Substitutions in a nanobody against a ChsH2 OB-fold protein

The target is the ChsH2 C-terminal OB-fold domain-containing protein from Mycobacteriales.

Target sequence: MSMSSAEPALYQVDSRGVPILYGARDSTGFVSFPYQGAGSLLTGEDGTALRRVRLSGRGRIVARATVHRHPAGDIAVPFTVASIVLEEGPLVRGILAGAGYGAVGDNVRATTVAVPESGNTVCELRFEVVSEEGPR

Starting nanobody, numbered sequentially along the chain: QVKLEESGGGLVQAGGSLRLSCAASGRNFELLNFGWFRQTPGKERELVAAITALFARTHYADSVKGRFTISRDNAKSTVYLQMNSLKPEDTAVYYCAAKDPFTNRFYWGPGTQVTVSS

Predicted starting complex, target first:
């Protein structure tokens, strides 16, 4: 059973379905997302060269909204979309794993949910809340 | 809109130290990515150091690693550049810059002169 990304222009998945996010670092040292390498229109060779950077997939929720009606019907409602600032600086928008979980200020990490399709497993990107570590 | 104002530049002898400050005004300081850049006459601005929003991850130019430290104080809306072991080749106008991850817009300060005498 092969695993594939539901949106290969945004992320890849490994053989275990773990998401792999790439960003681009330009000459300013700042990182943007996504790296357009899979269908890239962003290629510099000299002073505008973009370097591909594998992102940790960790970030923090800075805004969120719950969707109660979704005409396409490909995702069960309700679901929550978050704006997430990644550790490397760029902002991404993603669907939170688990309805009703996650608040502004929560730390998250990239994950996938598997959606079976004929003969394949398609991995859809989600972000899940990670517990803050403290002394226990 | 973000307004940036650098301070702390001046004349210093080689081997000395300076601390630059970048005061930021405007909304959402903690959500901005910041950097210090420098420019000598006739050359393009070059990155010195960058620090990310929220997580304060840092990135340095090779020429300054181990000598310069970027930091941010969200409570004071200020970004710092601690410059140690200064060399004459560090002489430049230093600029603070901010990048807004929501819009990808850049904001620049007017710059502050650092002069390192031999």
């Amino acid at each position: 059973m092969s695993m594939s990304s539901a949106e290969p222009a945004l992320y890849q998945v490994d053989s275990r379905g773990v998401p792999i996010l790439y960003g681009a670092r330009d000459s300013t040292g700042f990182v943007s997302f996504p790296y357009q390498g899979a269908g890239s229109l962003l290629t510099g060779e000299d002073g505008t060269a973009l370097r591909r950077v594998r992102l940790s997939g960790r970030g923090r929720i800075v805004a969120r909204a719950t969707v109660h009606r979704h005409p396409a019907g490909d995702i069960a409602v309700p679901f929550t979309v978050a704006s997430i600032v990644l550790e490397e600086g760029p902002l991404v928008r993603g669907i939170l794993a688990g309805a009703g979980y996650g608040a502004v200020g929560d730390n998250v990490r990239a994950t996938t949910v598997a959606v079976p399709e004929s003969g394949n497993t398609v991995c859809e990107l989600r972000f899940e809340v990670v517990s803050e570590e403290g002394p226990r | 809109q973000v307004k940036l104002e650098e301070s702390g530049g001046g004349l210093v002898q080689a081997g000395g130290s300076l601390r630059l400050s970048c005061a930021a005004s405007g909304r959402n300081f903690e959500l901005l990515n910041f950097g210090w850049f420098r420019q000598t006459p006739g050359k393009e601005r070059e990155l010195v150091a960058a620090i990310t929003a929220l997580f304060a991850r840092t990135h340095y130019a090779d020429s300054v690693k181990g000598r310069f430290t970027i930091s941010r104080d969200n409570a004071k809306s200020t970004v710092y550049l601690q410059m140690n072991s200064l060399k004459p080749e560090d002489t430049a106008v230093y600029y603070c810059a901010a990048k807004d991850p929501f819009t990808n817009r850049f904001y620049w300060g007017p710059g502050t002169q650092v002069t390192v005498s031999s």

All structures and binding changes here are computed predictions, not laboratory measurements.

Q: What do A50S in CDR2 and F106W in CDR3 do to the starting binder?

A: The pair is predicted to be deleterious. Ser50 meets target Phe30 just as Ala50 does, and Trp106 keeps Phe106's contacts with target Thr28 and Phe30. The contacts therefore do not explain the decline. The starting design remains the running best.

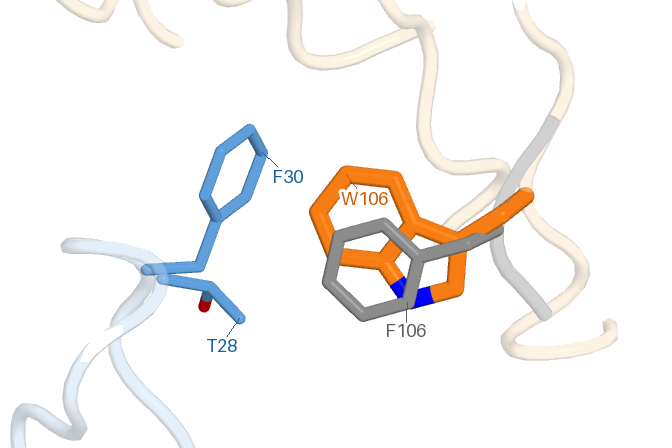
F106W beside target Thr28 and Phe30, with the old side chain gray, the new one orange and the target's residues blue. These views use one predicted model apiece and draw its polar contacts as dashes; the text follows the consensus of the predictions, so the two can differ.

Q: How does a mutant with N33S in CDR1 and T52Y in CDR2 fare?

A: It is predicted to diminish binding sharply, and no reliable complex emerges. In the running best, binder Asn33 touches target Phe30 and hydrogen-bonds to the Gly89 backbone. Binder Thr52 bonds to the backbone of target Glu87 and rests against Glu88 and Gly89. Serine may reach too little, or tyrosine may be too bulky.

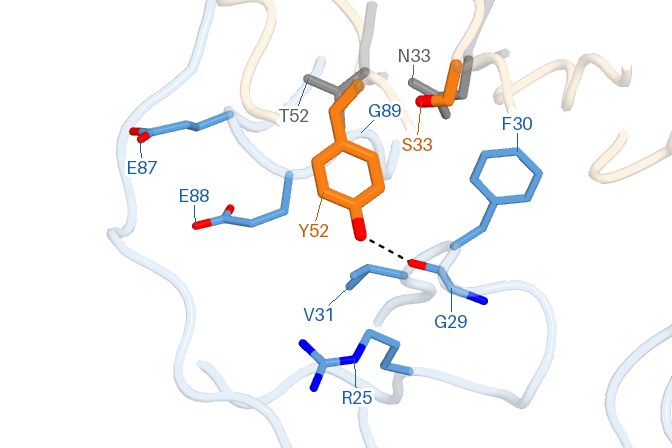
T52Y and N33S near target Phe30, Glu87, Glu88 and Gly89.

Q: What about F55P in CDR2 with K99R in CDR3?

A: The prediction is strongly deleterious, with the binder's placement uncertain. Binder Phe55 ordinarily spreads across target Gly59, Arg60, Leu86 and Glu87, while Lys99 lies against target Phe30. Proline removes the aromatic ring and constrains the backbone, a plausible cause, though the bulkier arginine could contribute.

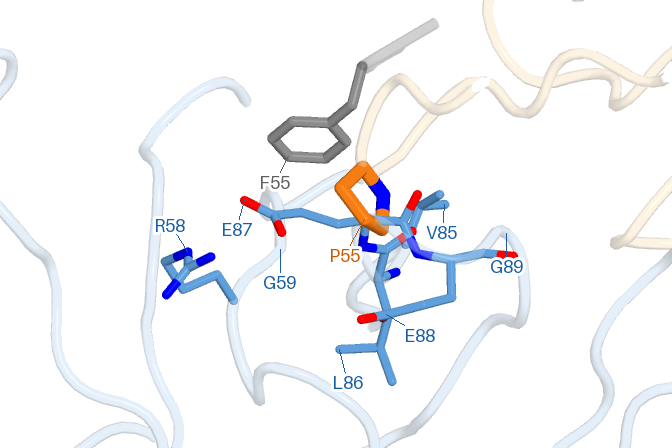
F55P, laid onto the earlier design's pose, near target Gly59, Leu86 and Glu87.

Q: And if N33S is paired with F55S?

A: Predicted binding falls steeply, and the model finds no convincing arrangement. Serine offers little of the surface that binder Phe55 lays over target Gly59, Arg60, Leu86 and Glu87. Its loss is a likely cause, although shortening binder Asn33 may matter too.

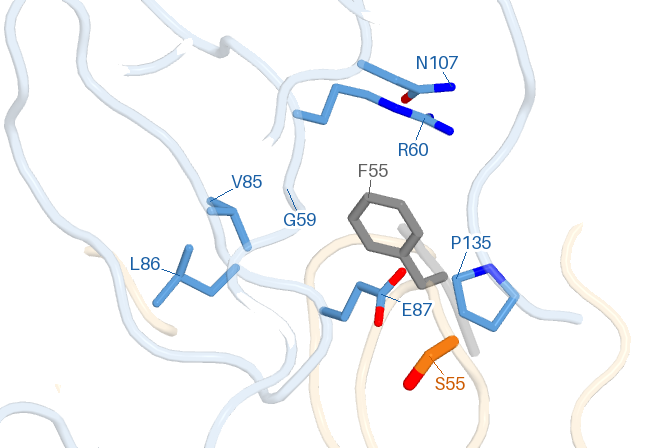
F55S near target Gly59, Arg60, Leu86 and Glu87.

Q: What follows from F34L in CDR1 and P101V in CDR3?

A: Together they are predicted to boost binding. Binder Pro101 only grazes target Gly89 and Leu91, whereas Val101 settles against Val85 and Leu91, a hydrophobic strand surface suited to its branched side chain. Binder residue 34 merely brushes target Phe30 either way. Valine seems the likelier contributor, and both substitutions enter the running best.

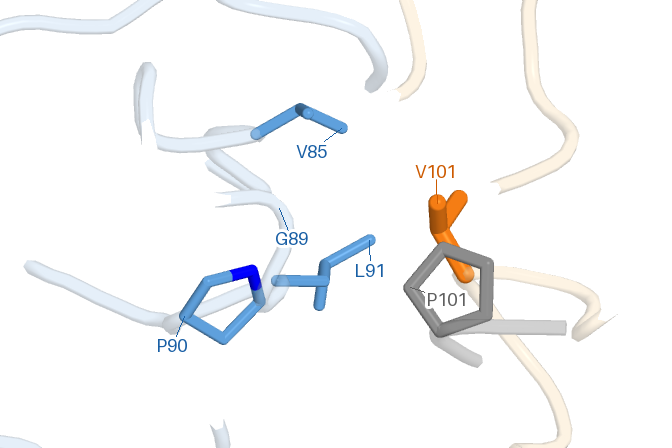
P101V near target Val85, Gly89 and Leu91.

Q: What happens with N33S and the reversion L34F?

A: The combination is predicted to be neutral. Binder Ser33 keeps target Phe30 but gives up Asn33's packing and hydrogen bond with Gly89, while residue 34 stays marginal. Unless the effects cancel, neither that bond nor Leu34 matters much, which shifts suspicion toward T52Y and F55S in the earlier mutants. The running best keeps Asn33 and Leu34.

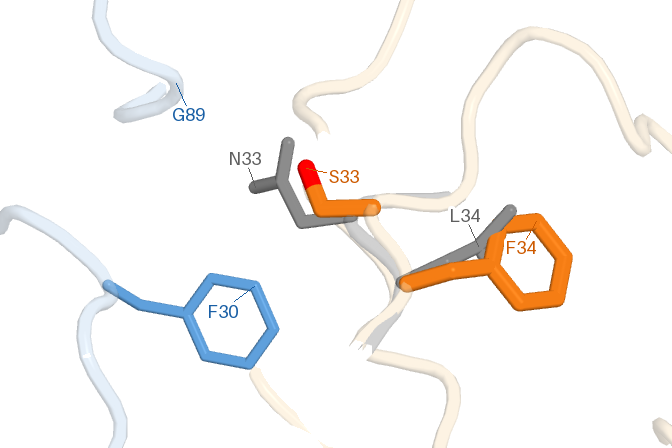
N33S and L34F near target Phe30 and Gly89.

Q: How do L54D in CDR2 and F102Y in CDR3 compare with the running best?

A: They are predicted to be severely deleterious, leaving no dependable binding pose. Binder Leu54 normally contacts target Arg60 and Val85, and Phe102 covers target Val62 and Leu91. Although aspartate could in principle pair with Arg60, both substitutions bring polar groups to largely hydrophobic surfaces, where shedding water may be costly.

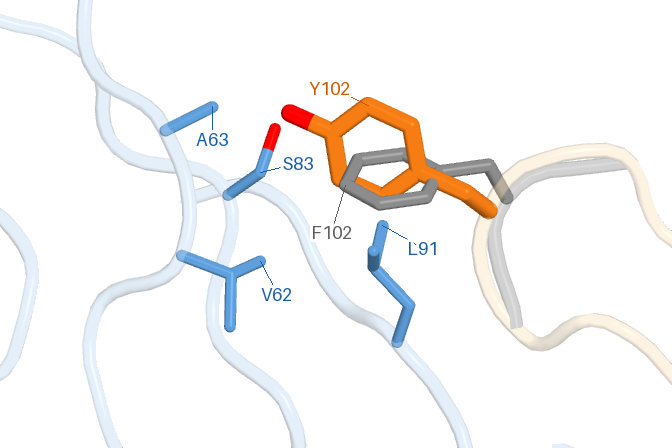
F102Y, laid onto the earlier design's pose, near target Val62 and Leu91.

Q: What is the effect of G35I in CDR1 with F102T?

A: A large drop in binding is predicted. Binder Ile35 reaches target Phe30 and Leu42, where glycine scarcely touches Phe30, but Thr102 keeps only Leu91 and loses Val62. Binder Phe37 and Phe106 also pick up target Leu42, while Asn33 and Thr52 lose their hydrogen bonds to the target backbone. The added bulk may shift the binder, or threonine may simply cover too little.

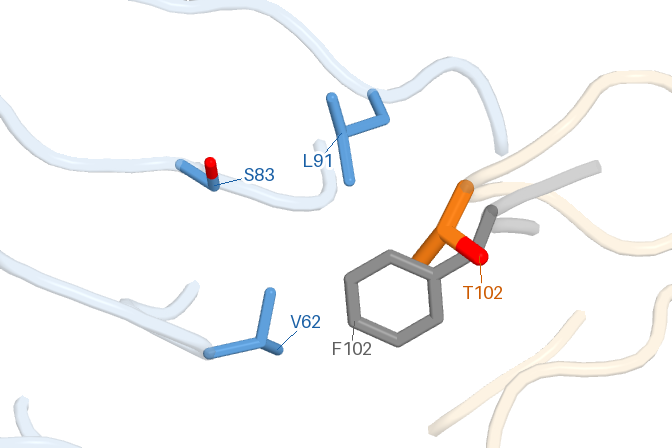
F102T near target Val62 and Leu91.

Q: Where do F55Y and F106Q lead?

A: This mutant is predicted to diminish binding greatly. Binder Tyr55 gains hydrogen bonds to target Asn107 and the Gly59 and Arg60 backbone, but loses Leu86. Binder Gln106 retains target Phe30 without Thr28, and Ala50 also leaves Phe30. The new bonds apparently cannot make up for the lost packing, though the two substitutions cannot be judged separately.

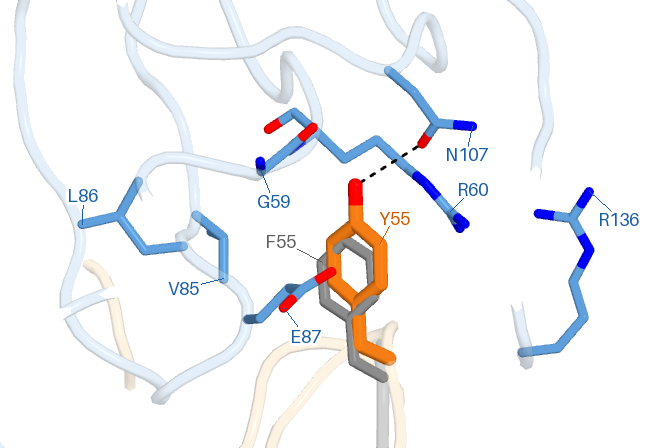
F55Y near target Gly59, Arg60, Leu86 and Asn107.

Q: What if the binder trades side chains through L54F and F102L?

A: The exchange is predicted to be highly deleterious. Binder Phe54 adds target Val62 to the Arg60 and Val85 contacts of Leu54. Leu102, however, has no stable hold on the target, and binder Asn33 loses its packing against Gly89. A ring at 54 seems unable to stand in for one at 102.

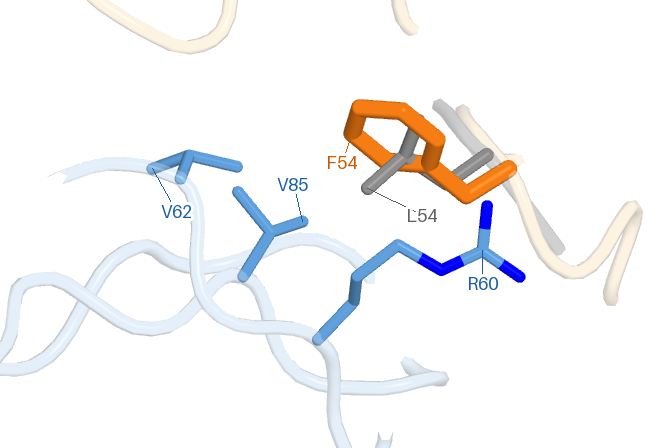
L54F near target Arg60, Val62 and Val85.

Q: How does G35Y with L54I turn out?

A: Binding is predicted to diminish substantially. Binder Ile54 preserves the contacts with target Arg60 and Val85, and Tyr35 now presses on target Phe30. Binder Leu31 gains target Val62, but Asn33 loses packing on Phe30 and Gly89, and Ala50 loses Phe30. Tyrosine may crowd out its neighbors, although isoleucine's different branching could also count.

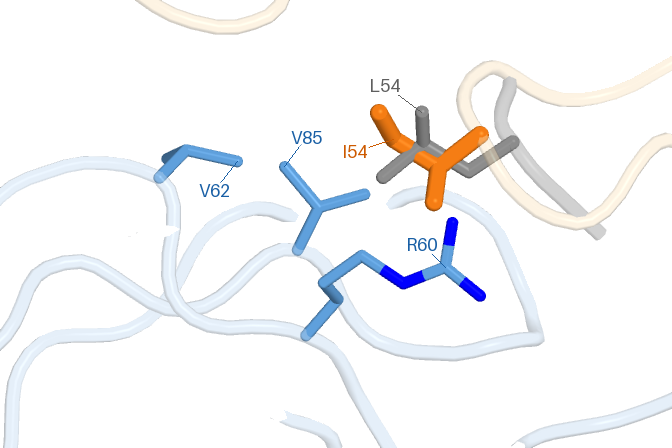
L54I near target Arg60, Val62 and Val85.

Q: What does N33S do alongside T52Q?

A: The predicted effect is strongly deleterious. Binder Ser33 again lets go of target Gly89. Binder Gln52 still touches target Glu88 and Gly89 but lacks threonine's hydrogen bond to the Glu87 backbone. Binder Val101 loses target Val85, and binder Arg57 comes near the like-charged target Arg58. Since N33S is tolerated alongside L34F, the longer glutamine is the main suspect.

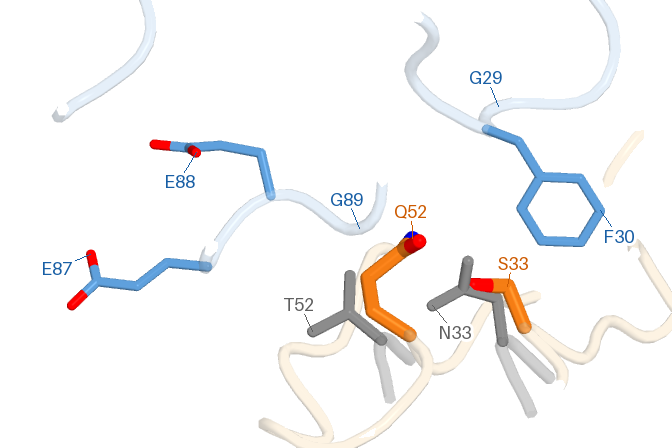
T52Q and N33S near target Phe30, Glu87, Glu88 and Gly89.

Q: What comes of K99R with F102I?

A: These substitutions are predicted to diminish binding by a wide margin. Binder Arg99 keeps lysine's contact with target Phe30, but Ile102 holds Leu91 without Val62. Neighboring Val101 loses both target Val85 and Leu91. Phenylalanine may help seat this stretch of CDR3, though arginine's share is unresolved.

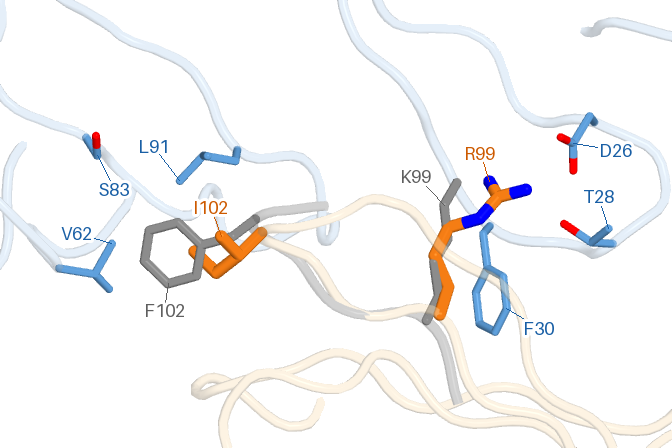
F102I and K99R near target Phe30, Val62 and Leu91.

Q: How does the binder respond to N33G and the CDR3 substitution R105E?

A: The mutant is predicted to be beneficial. Binder Gly33 only skims target Phe30 and gives up Asn33's hold on Gly89, while neither Arg105 nor Glu105 makes lasting target contact. Binder His59 gains target Gly29, and Thr52 loses its bond to Glu87. These contacts offer no clear explanation; loop flexibility or overall charge might be involved. Both substitutions join the running best.

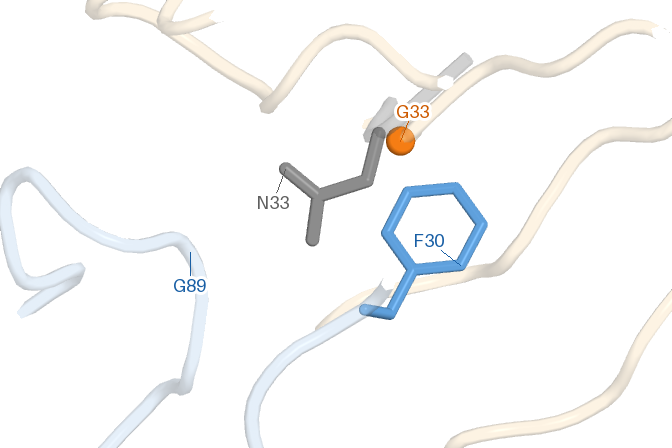
N33G near target Phe30 and Gly89.

Q: What about L32I in CDR1 with K99H?

A: They are predicted to be deleterious. Binder residue 32 has no steady partner on the target in either form, and His99 touches target Phe30 as lysine does. Binder Asn104 and Phe106 gain target Leu41, but Ala50 loses Phe30, His59 loses Arg25 and Phe106 loses Thr28. This suggests a less favorable seating, and neither substitution is kept.

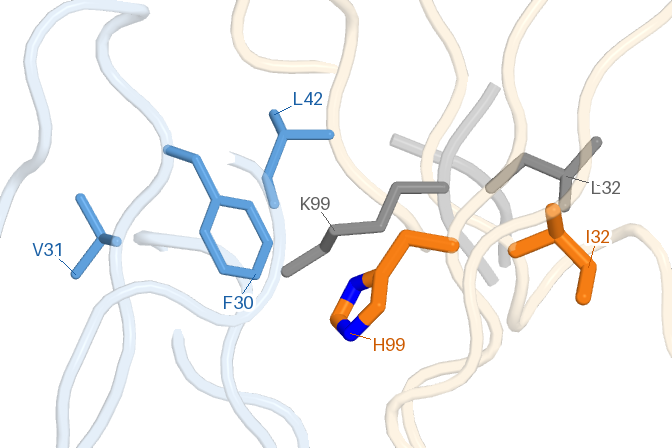
K99H and L32I near target Phe30, Val31 and Leu42.

The best design overall carries N33G, F34L, P101V and R105E. It is predicted to bind far better than the start, with a confidently modelled interface.

Final sequence: QVKLEESGGGLVQAGGSLRLSCAASGRNFELLGLGWFRQTPGKERELVAAITALFARTHYADSVKGRFTISRDNAKSTVYLQMNSLKPEDTAVYYCAAKDVFTNEFYWGPGTQVTVSS

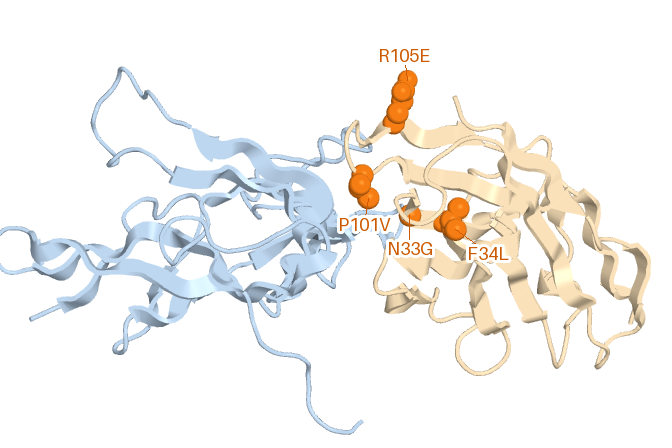
The final complex, with the target pale blue, the binder pale orange and the side chains that differ from the start as orange spheres.

For this target, the predictions favor hydrophobic coverage of the strand surface formed by Val62, Val85 and Leu91, supplied by binder Leu31, Leu54, Val101 and Phe102. They also favor binder Phe55 across target Gly59, Arg60, Leu86 and Glu87, with a compact Thr52 against Gly89 and Arg57 forming a salt bridge to Glu87. Target Phe30 is surrounded by the binder's small Ala50, long Lys99 and aromatic Phe106. Binder Phe106 and framework Phe37 and Leu47 cover target Thr28, while His59 meets Arg25 and Gly29.

The predictions disfavor bulk at binder positions 35 and 52, and every tested replacement of Leu54, Phe55, Lys99, Phe102 or Phe106, including similar side chains. Because substitutions come in pairs, these individual preferences remain inferences. The backbone hydrogen bonds from binder positions 33 and 52 appear dispensable, so the models favor preserving well-fitted nonpolar packing over adding polar contacts.